# A minibinder at the surface of a DUF2833 domain

The target is a DUF2833 domain-containing protein.

Target sequence: MAVKLRLCEAGDIEYIAANMRAVDAEEIRLAGNHDPFECLTQGASHSVYCRVIEINGRPAAILGLVPLDNVKGRGICWLLGTDDIERYAKAFCELCRQELTAMMKRAERVENFVWAENRVSIRWLKWLGFEFEHQEIVWGPEKARFLHFYKEKEVSKCVNR

Starting minibinder: MSSDERFENRVKDILRKKERANPEVAPLYEELEEVLKEVFSSPIDELEALRARLDAVDARFREAGKESPAYLVNQAIRLRINGRALRYLREN

Predicted starting complex, target first:
């Protein structure tokens, strides 16, 4: 099994958009985005940090960090992928942990919303150490339920006060 | 057809659909399509000038109170830059 982290190439967005795992495609639709290609392109275009995870020679996911407008030190982290991220979940999740560390070098806080029914992604986010706000948000044309998750940069244990 | 050509064609189709839905800003969509064409025909060292042109069009969309599709062309620029870097690493 060959797992690679690399920059986005022209074919990656087209491939992942055409082969997006059903729960990711449904999540973006419920959020009001009907075209996976436009959604991936927008996320990649606005990201100050963006990587493709390639598994066995195929694009498996795009992930990135978008600076949050007018809020210094905060960013929107995101990831959309194919079914390969579930098929090779152990290697995928370990790489995501490394990439989350890289994102946290660029932001004091990373955050996003996840569809409340996206159980696999919620499990992965919890394993990665994300915290979840208790209150759900109702969003999008079908008023679906989303959970706000976030992770803040850790404060030094030796802080003198 | 190369991956670059497929990306360009997909973006072109998207821009043309959005233009038809927003005729009041058609000249801005036409400018985006012109920049897109130049992204794939220009040397890498000329892409910064295209980025500046793109930023100007993006601002004009905002002044018109319209959602800007400039991200589509910006991603084309990023893909051109990424593709050159990856080719270099593979060859050296």

Every structure here is computed, and every verdict on binding comes from assessing those modelled interfaces rather than from measurement.

## Helix 1 and the edges of the site

The first mutant changes the binder's aspartate 4 to valine and arginine 10 to leucine in helix 1, and leucine 72 to threonine in helix 4. Relative to the starting design, these swaps greatly weaken the predicted association. Originally Asp4 only grazes the target's Ala10, Arg10 forms a salt bridge with its Asp35 and lies against Phe37, and Leu72 rests on its Thr41. The mutant cannot be placed reliably. Losing the charge pair is a plausible cause, but the swaps are not separated.

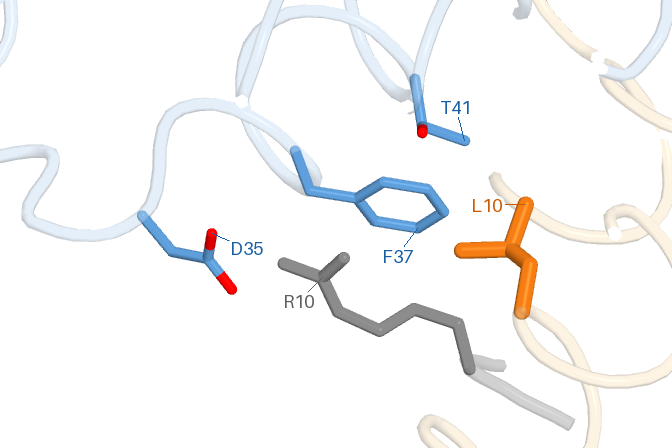
Arginine 10 to leucine, overlaid on the earlier pose near the target's Asp35, Phe37 and Thr41, with the old side chain gray, the new one orange and target residues blue. Only one of the repeated predictions is pictured each time, with dashes for its possible hydrogen bonds; some don't hold up in repeat predictions, and the text doesn't count them.

With leucine 86 to arginine introduced in helix 4, the computed affinity rises. Leucine merely touches the target's Glu9. Arginine keeps that contact and adds a salt bridge, probably a better match for an acidic neighbor. This mutant becomes the current lead.

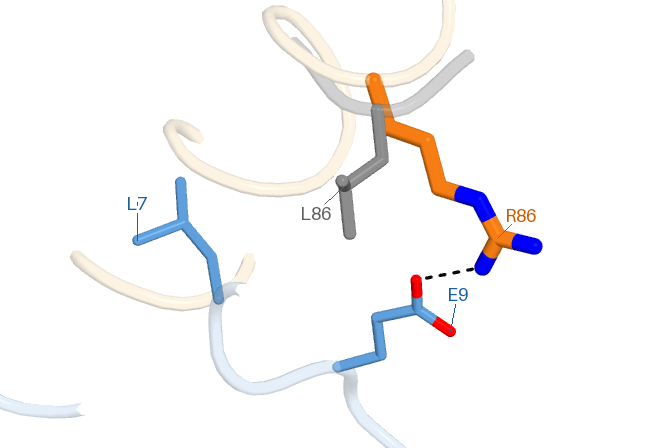
Leucine 86 to arginine, beside the target's Leu7 and Glu9.

Given phenylalanine 7 to isoleucine, lysine 18 to histidine and asparagine 74 to leucine, the model expects greatly diminished binding. In the current lead, helix 1 sets Phe7 against the target's Phe37 and pairs Lys18 with its Glu38, while Asn74 in helix 4 hydrogen-bonds to the target's Ser45. No dependable pose emerges once the aromatic ring, the firm positive charge and the amide go together, and the lead stands.

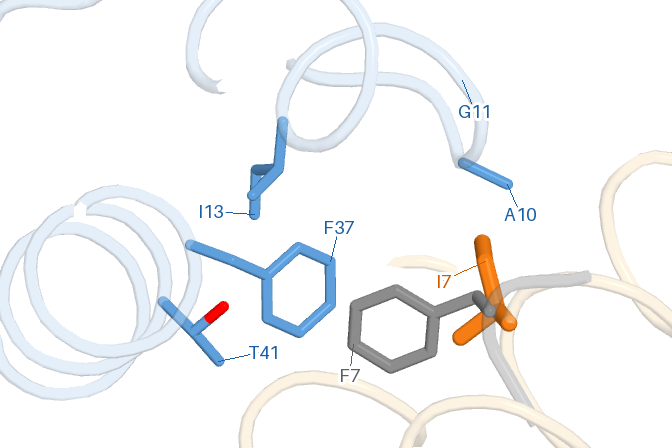
Phenylalanine 7 to isoleucine, overlaid on the earlier pose near the target's Ala10, Ile13, Phe37 and Thr41.

## Helix 4 and the target's acidic side chains

Consider alanine 70 to tyrosine, in helix 4. It is predicted to hurt binding. Neither side chain keeps a steady contact with the target. Elsewhere, the binder's Arg78 gains a hydrogen bond to the backbone of the target's Ser45, and Arg86 comes close to the target's Lys4. Those like charges may repel, but the contacts offer no direct explanation at position 70. The alanine stays.

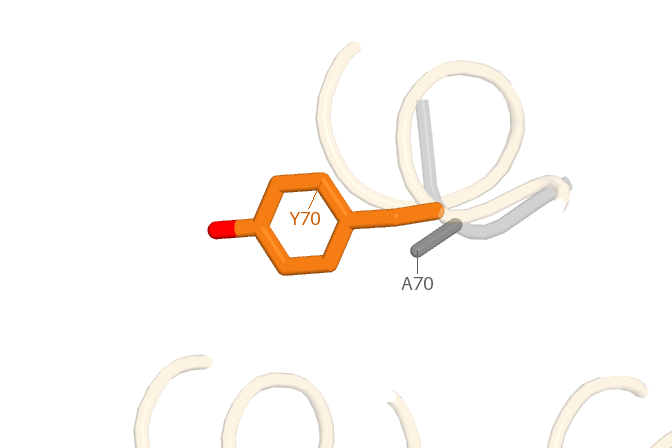
Alanine 70 to tyrosine, with no target residue near enough to draw.

Relative to the current lead, combining lysine 18 to isoleucine, glutamine 75 to lysine and leucine 79 to alanine sharply weakens the modelled association. The lead's Gln75 nestles among the target's Ile13, Thr41, Ala44 and Ser45, bonding to the Ser45 backbone, and Leu79 covers the target's Cys8, Glu9 and Ala10. The mutant has no trustworthy placement. It could suffer from a charge in a snug site, from lost bulk at 79, or from removing the partner of the target's Glu38.

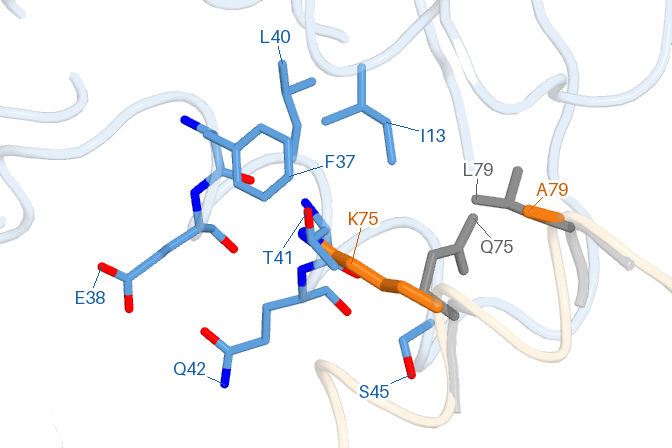
Glutamine 75 to lysine and leucine 79 to alanine, overlaid on the earlier pose near the target's Ile13, Phe37, Thr41 and Ser45.

With arginine 6 to tryptophan, lysine 18 to arginine and arginine 86 to glutamine introduced, the predicted affinity falls steeply. The original residues form salt bridges with the target's Glu14, Glu38 and Glu9, respectively. Only position 18 remains positive, so the binder may complement this acidic surface less well. With the pose uncertain, no individual swap can be blamed, and none is kept.

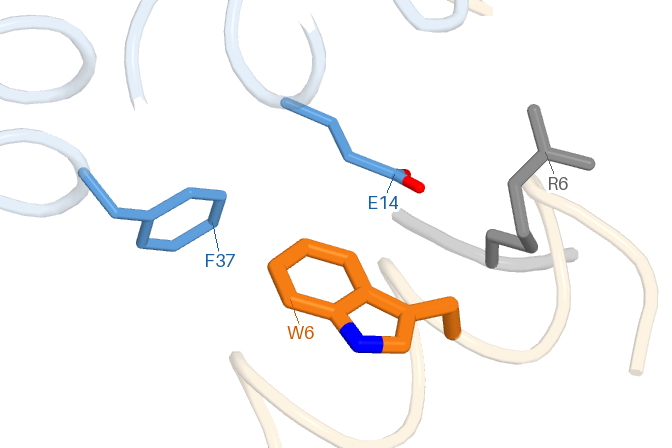
Arginine 6 to tryptophan, near the target's Glu14 and Phe37.

## Around the target's Ser45

Given arginine 78 to glutamate in helix 4, the model expects diminished binding. Arginine leans on the target's Ser45 and hydrogen-bonds to the backbone of its Ser47, whereas glutamate holds no lasting contact. The likely reason is that backbone carbonyls need a hydrogen-bond donor, which a carboxylate cannot supply. The lead is unchanged.

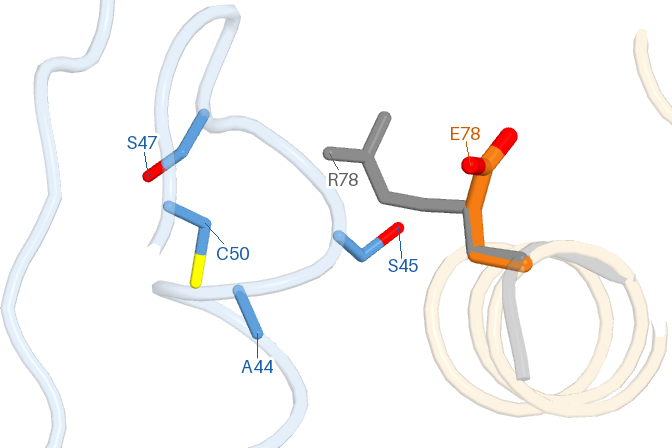
Arginine 78 to glutamate, near the target's Ala44, Ser45 and Ser47.

Take asparagine 74 to valine, a turn earlier in the same helix. It is predicted to hurt binding severely. Asparagine hydrogen-bonds to both the side chain and the backbone of the target's Ser45, and the valine mutant finds no convincing pose. Valine's side chain cannot form such bonds, which suggests that this polar contact helps anchor the helix.

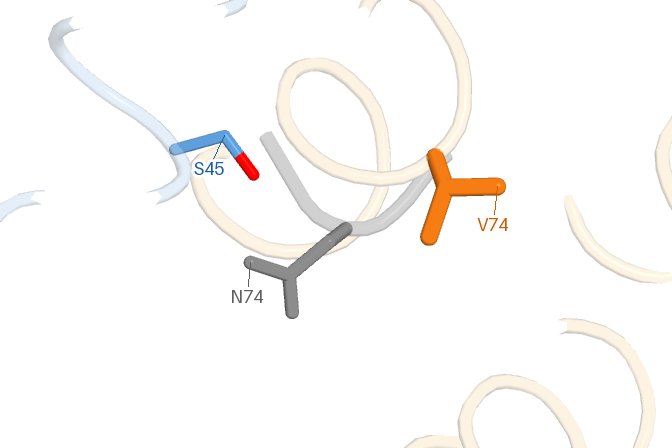
Asparagine 74 to valine, overlaid on the earlier pose beside the target's Ser45.

Relative to the current lead, aspartate 4 to phenylalanine, tyrosine 71 to serine and leucine 79 to valine together greatly weaken the computed association. The lead's Tyr71, in helix 4, hydrogen-bonds to the target's Glu38, lies across Thr41, Gln42 and His46, and bonds through its own backbone to Ser45. The mutant's placement is unresolved. Shrinking both 71 and 79 may remove too much contact surface, although a bulky ring at the peripheral position 4 could also contribute.

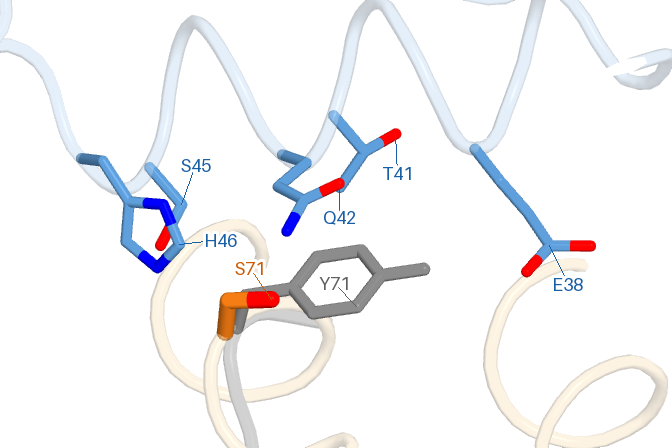
Tyrosine 71 to serine, overlaid on the earlier pose near the target's Glu38, Thr41, Gln42, Ser45 and His46.

With asparagine 74 to glutamate introduced, the modelled affinity falls. Glutamate still touches the target's Ser45 but makes neither of asparagine's hydrogen bonds. The binder's Tyr71 also loses its backbone bond to that serine, and a new bond from Arg78 to the serine's backbone evidently does not compensate. Together with the valine result, this suggests that polarity alone is insufficient and that the short amide has the appropriate reach and bonding pattern. Asn74 stays.

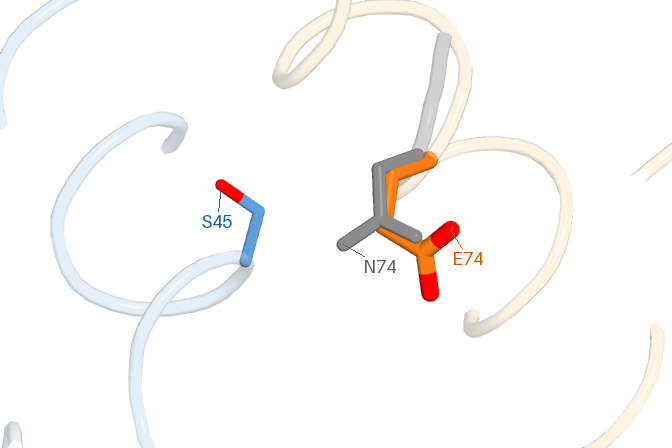
Asparagine 74 to glutamate, beside the target's Ser45.

## Across the face of both helices

Given lysine 18 to tyrosine, tyrosine 71 to tryptophan and arginine 78 to glutamate, the model expects much poorer binding and cannot settle on a pose. The swaps remove both the salt bridge and the hydroxyl that engage the target's Glu38, along with the donor to its Ser47 backbone. Glu78 is already unfavorable alone. The larger loss here implicates the other swaps too, without distinguishing between them.

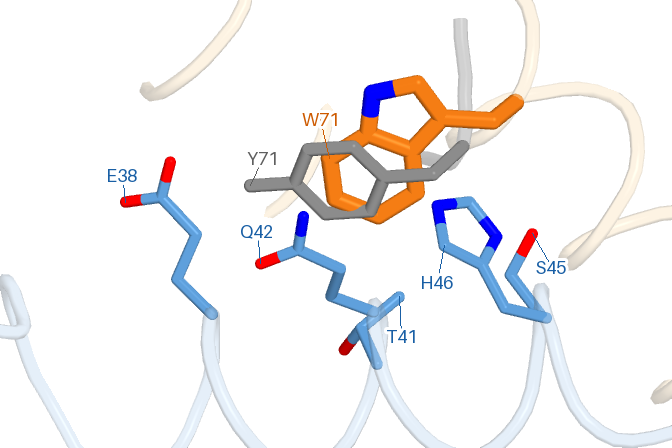
Tyrosine 71 to tryptophan, near the target's Glu38, Thr41, Gln42, Ser45 and His46.

Consider arginine 6 to histidine, isoleucine 14 to glutamate and tyrosine 71 to histidine. Together they are predicted to hurt binding badly. In the lead, Ile14 of helix 1 sits against the target's Phe37 and Glu38, so a glutamate there would face an aromatic ring and a like charge. Histidine is also a poor substitute for Arg6 opposite the target's Glu14, and a smaller ring than Tyr71. These explanations remain tentative because the mutant has no reliable pose.

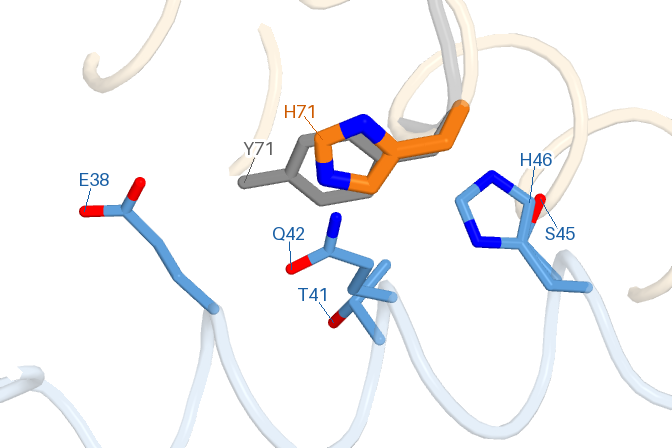
Tyrosine 71 to histidine, overlaid on the earlier pose near the target's Glu38, Thr41, Gln42, Ser45 and His46.

Relative to the current lead, arginine 78 to lysine with leucine 79 to isoleucine strengthens the predicted association. Lysine retains arginine's contact with the target's Ser45 and its bond to the Ser47 backbone, and also bonds to the backbones of Ala44 and Ser45. Isoleucine stays against the target's Glu9 and Ala10 but lets go of Cys8. A compact ammonium group among backbone carbonyls is an attractive explanation, though neither swap is tested alone. Both pass into the new lead.

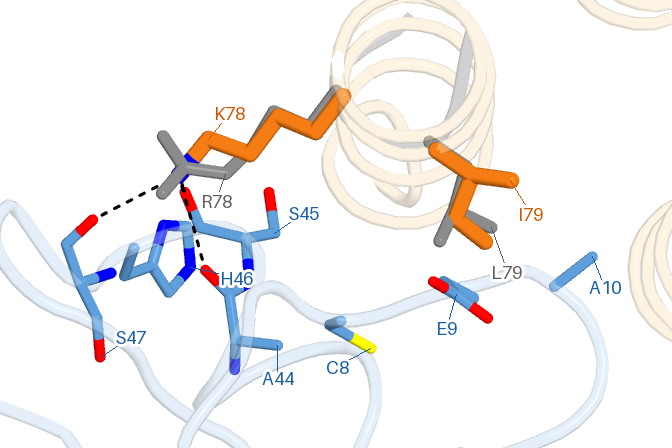
Arginine 78 to lysine and leucine 79 to isoleucine, near the target's Cys8 to Ala10 and Ala44 to Ser47.

With arginine 10 to glutamine introduced in helix 1, the computed affinity drops sharply, leaving no credible pose. Arginine both pairs with the target's Asp35 and lies along its Phe37. Glutamine is polar but shorter and neutral, so charge, reach or both appear to matter. The earlier mutant containing Leu10 fits this reading, and Arg10 stays.

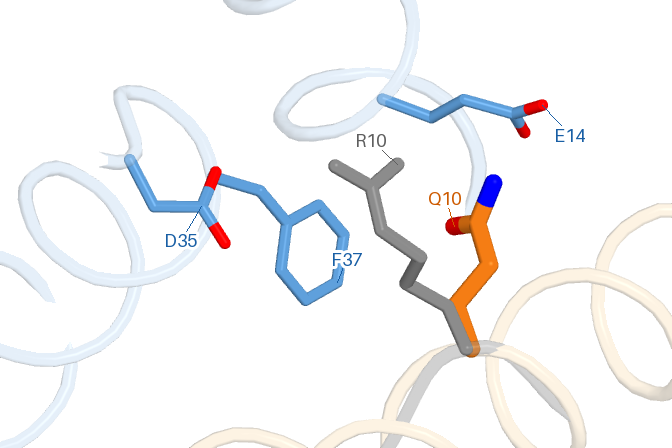
Arginine 10 to glutamine, overlaid on the earlier pose near the target's Glu14, Asp35 and Phe37.

Given glutamine 75 to asparagine in helix 4, the model expects greatly diminished binding. Of glutamine's contacts with the target's Ile13, Thr41, Ala44 and Ser45, asparagine keeps only Thr41, and the bond to the Ser45 backbone disappears. The amide is the same but its stalk is one methylene shorter, so reach is probably decisive. The lead keeps Gln75.

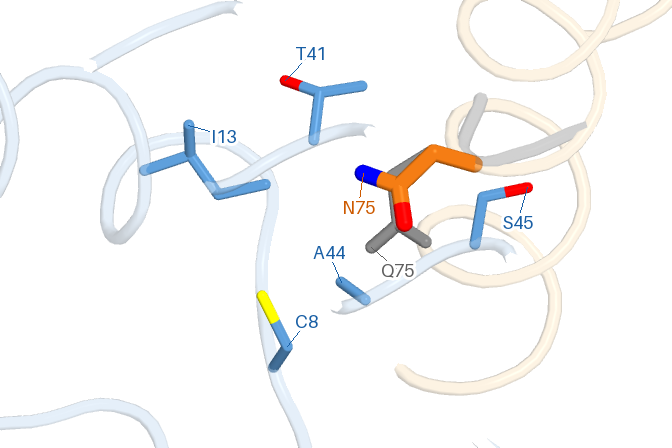
Glutamine 75 to asparagine, near the target's Ile13, Thr41, Ala44 and Ser45.

Take valine 11 to isoleucine, tyrosine 71 to isoleucine and arginine 86 to asparagine. Together they are predicted to help binding. In helix 1, Ile11 touches the target's Phe37 as valine does. Ile71 gives up tyrosine's contacts with the target's Glu38, Thr41 and Gln42, but keeps the backbone bond to Ser45 and rests against Ser45 and His46. Asn86 trades the salt bridge for hydrogen bonds to the target's Glu9 and Leu7 backbone, and lies against both residues.

Elsewhere, the binder's Phe7 gains contact with the target's Ala10 and Thr41. The backbone of Gln75 now bonds to the target's Ser45, while Asn74 loses its bond to that serine's backbone but keeps the one to its side chain. The helices may be seating slightly differently, and no single swap can take the credit. All three are carried forward.

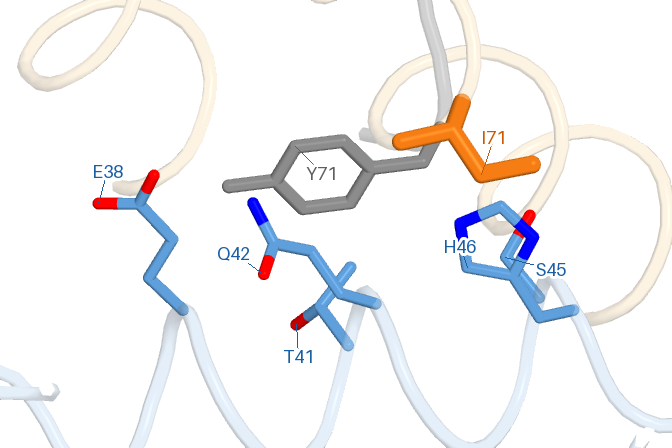
Tyrosine 71 to isoleucine, near the target's Glu38, Thr41, Gln42, Ser45 and His46.

## The whole interface

This last mutant is the best design overall. Its interface is modelled with confidence, and its predicted binding is far better than that of the starting design. It differs from the start in Ile11, Ile71, Lys78, Ile79 and Asn86.

Final sequence: MSSDERFENRIKDILRKKERANPEVAPLYEELEEVLKEVFSSPIDELEALRARLDAVDARFREAGKESPAILVNQAIKIRINGRANRYLREN

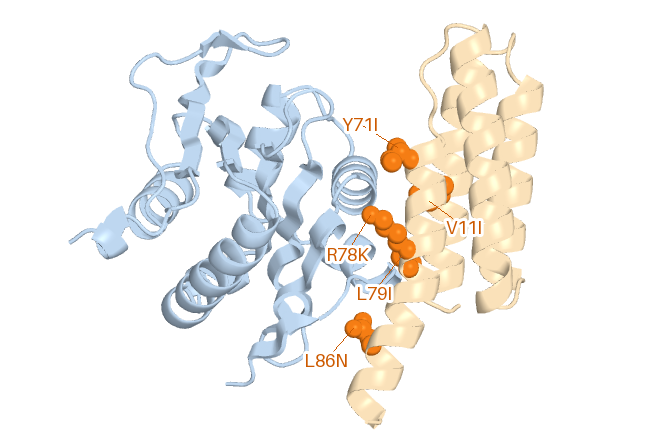
The final complex, with the target pale blue, the binder pale orange and side chains that differ from the start as orange spheres.

On the binder's helix 1, the predictions favor positive side chains facing the target's acids: Arg6 opposite Glu14, Arg10 opposite Asp35 and Lys18 opposite Glu38. Among these, Phe7, Ile11 and Ile14 form a hydrophobic patch around the target's Phe37. Only Arg10 is tested alone, so the case for the others rests on contacts and combined swaps.

On helix 4, they favor well-matched hydrogen bonding around the target's Ser45, with a short amide at 74, a longer amide at 75 and a positive donor at 78. Hydrophobic residues at 71, 72 and 79 flank this network, and 71 need not be aromatic. Position 86 does well with a side chain that can bond to the target's Glu9, either arginine or, in the final combination, asparagine.

The predictions argue against glutamine at 10, valine at 74, asparagine at 75, glutamate at 74 or 78, and tyrosine at 70. Above all, they favor preserving the charge and reach of Arg10 and the fit of the amides beside the target's Ser45.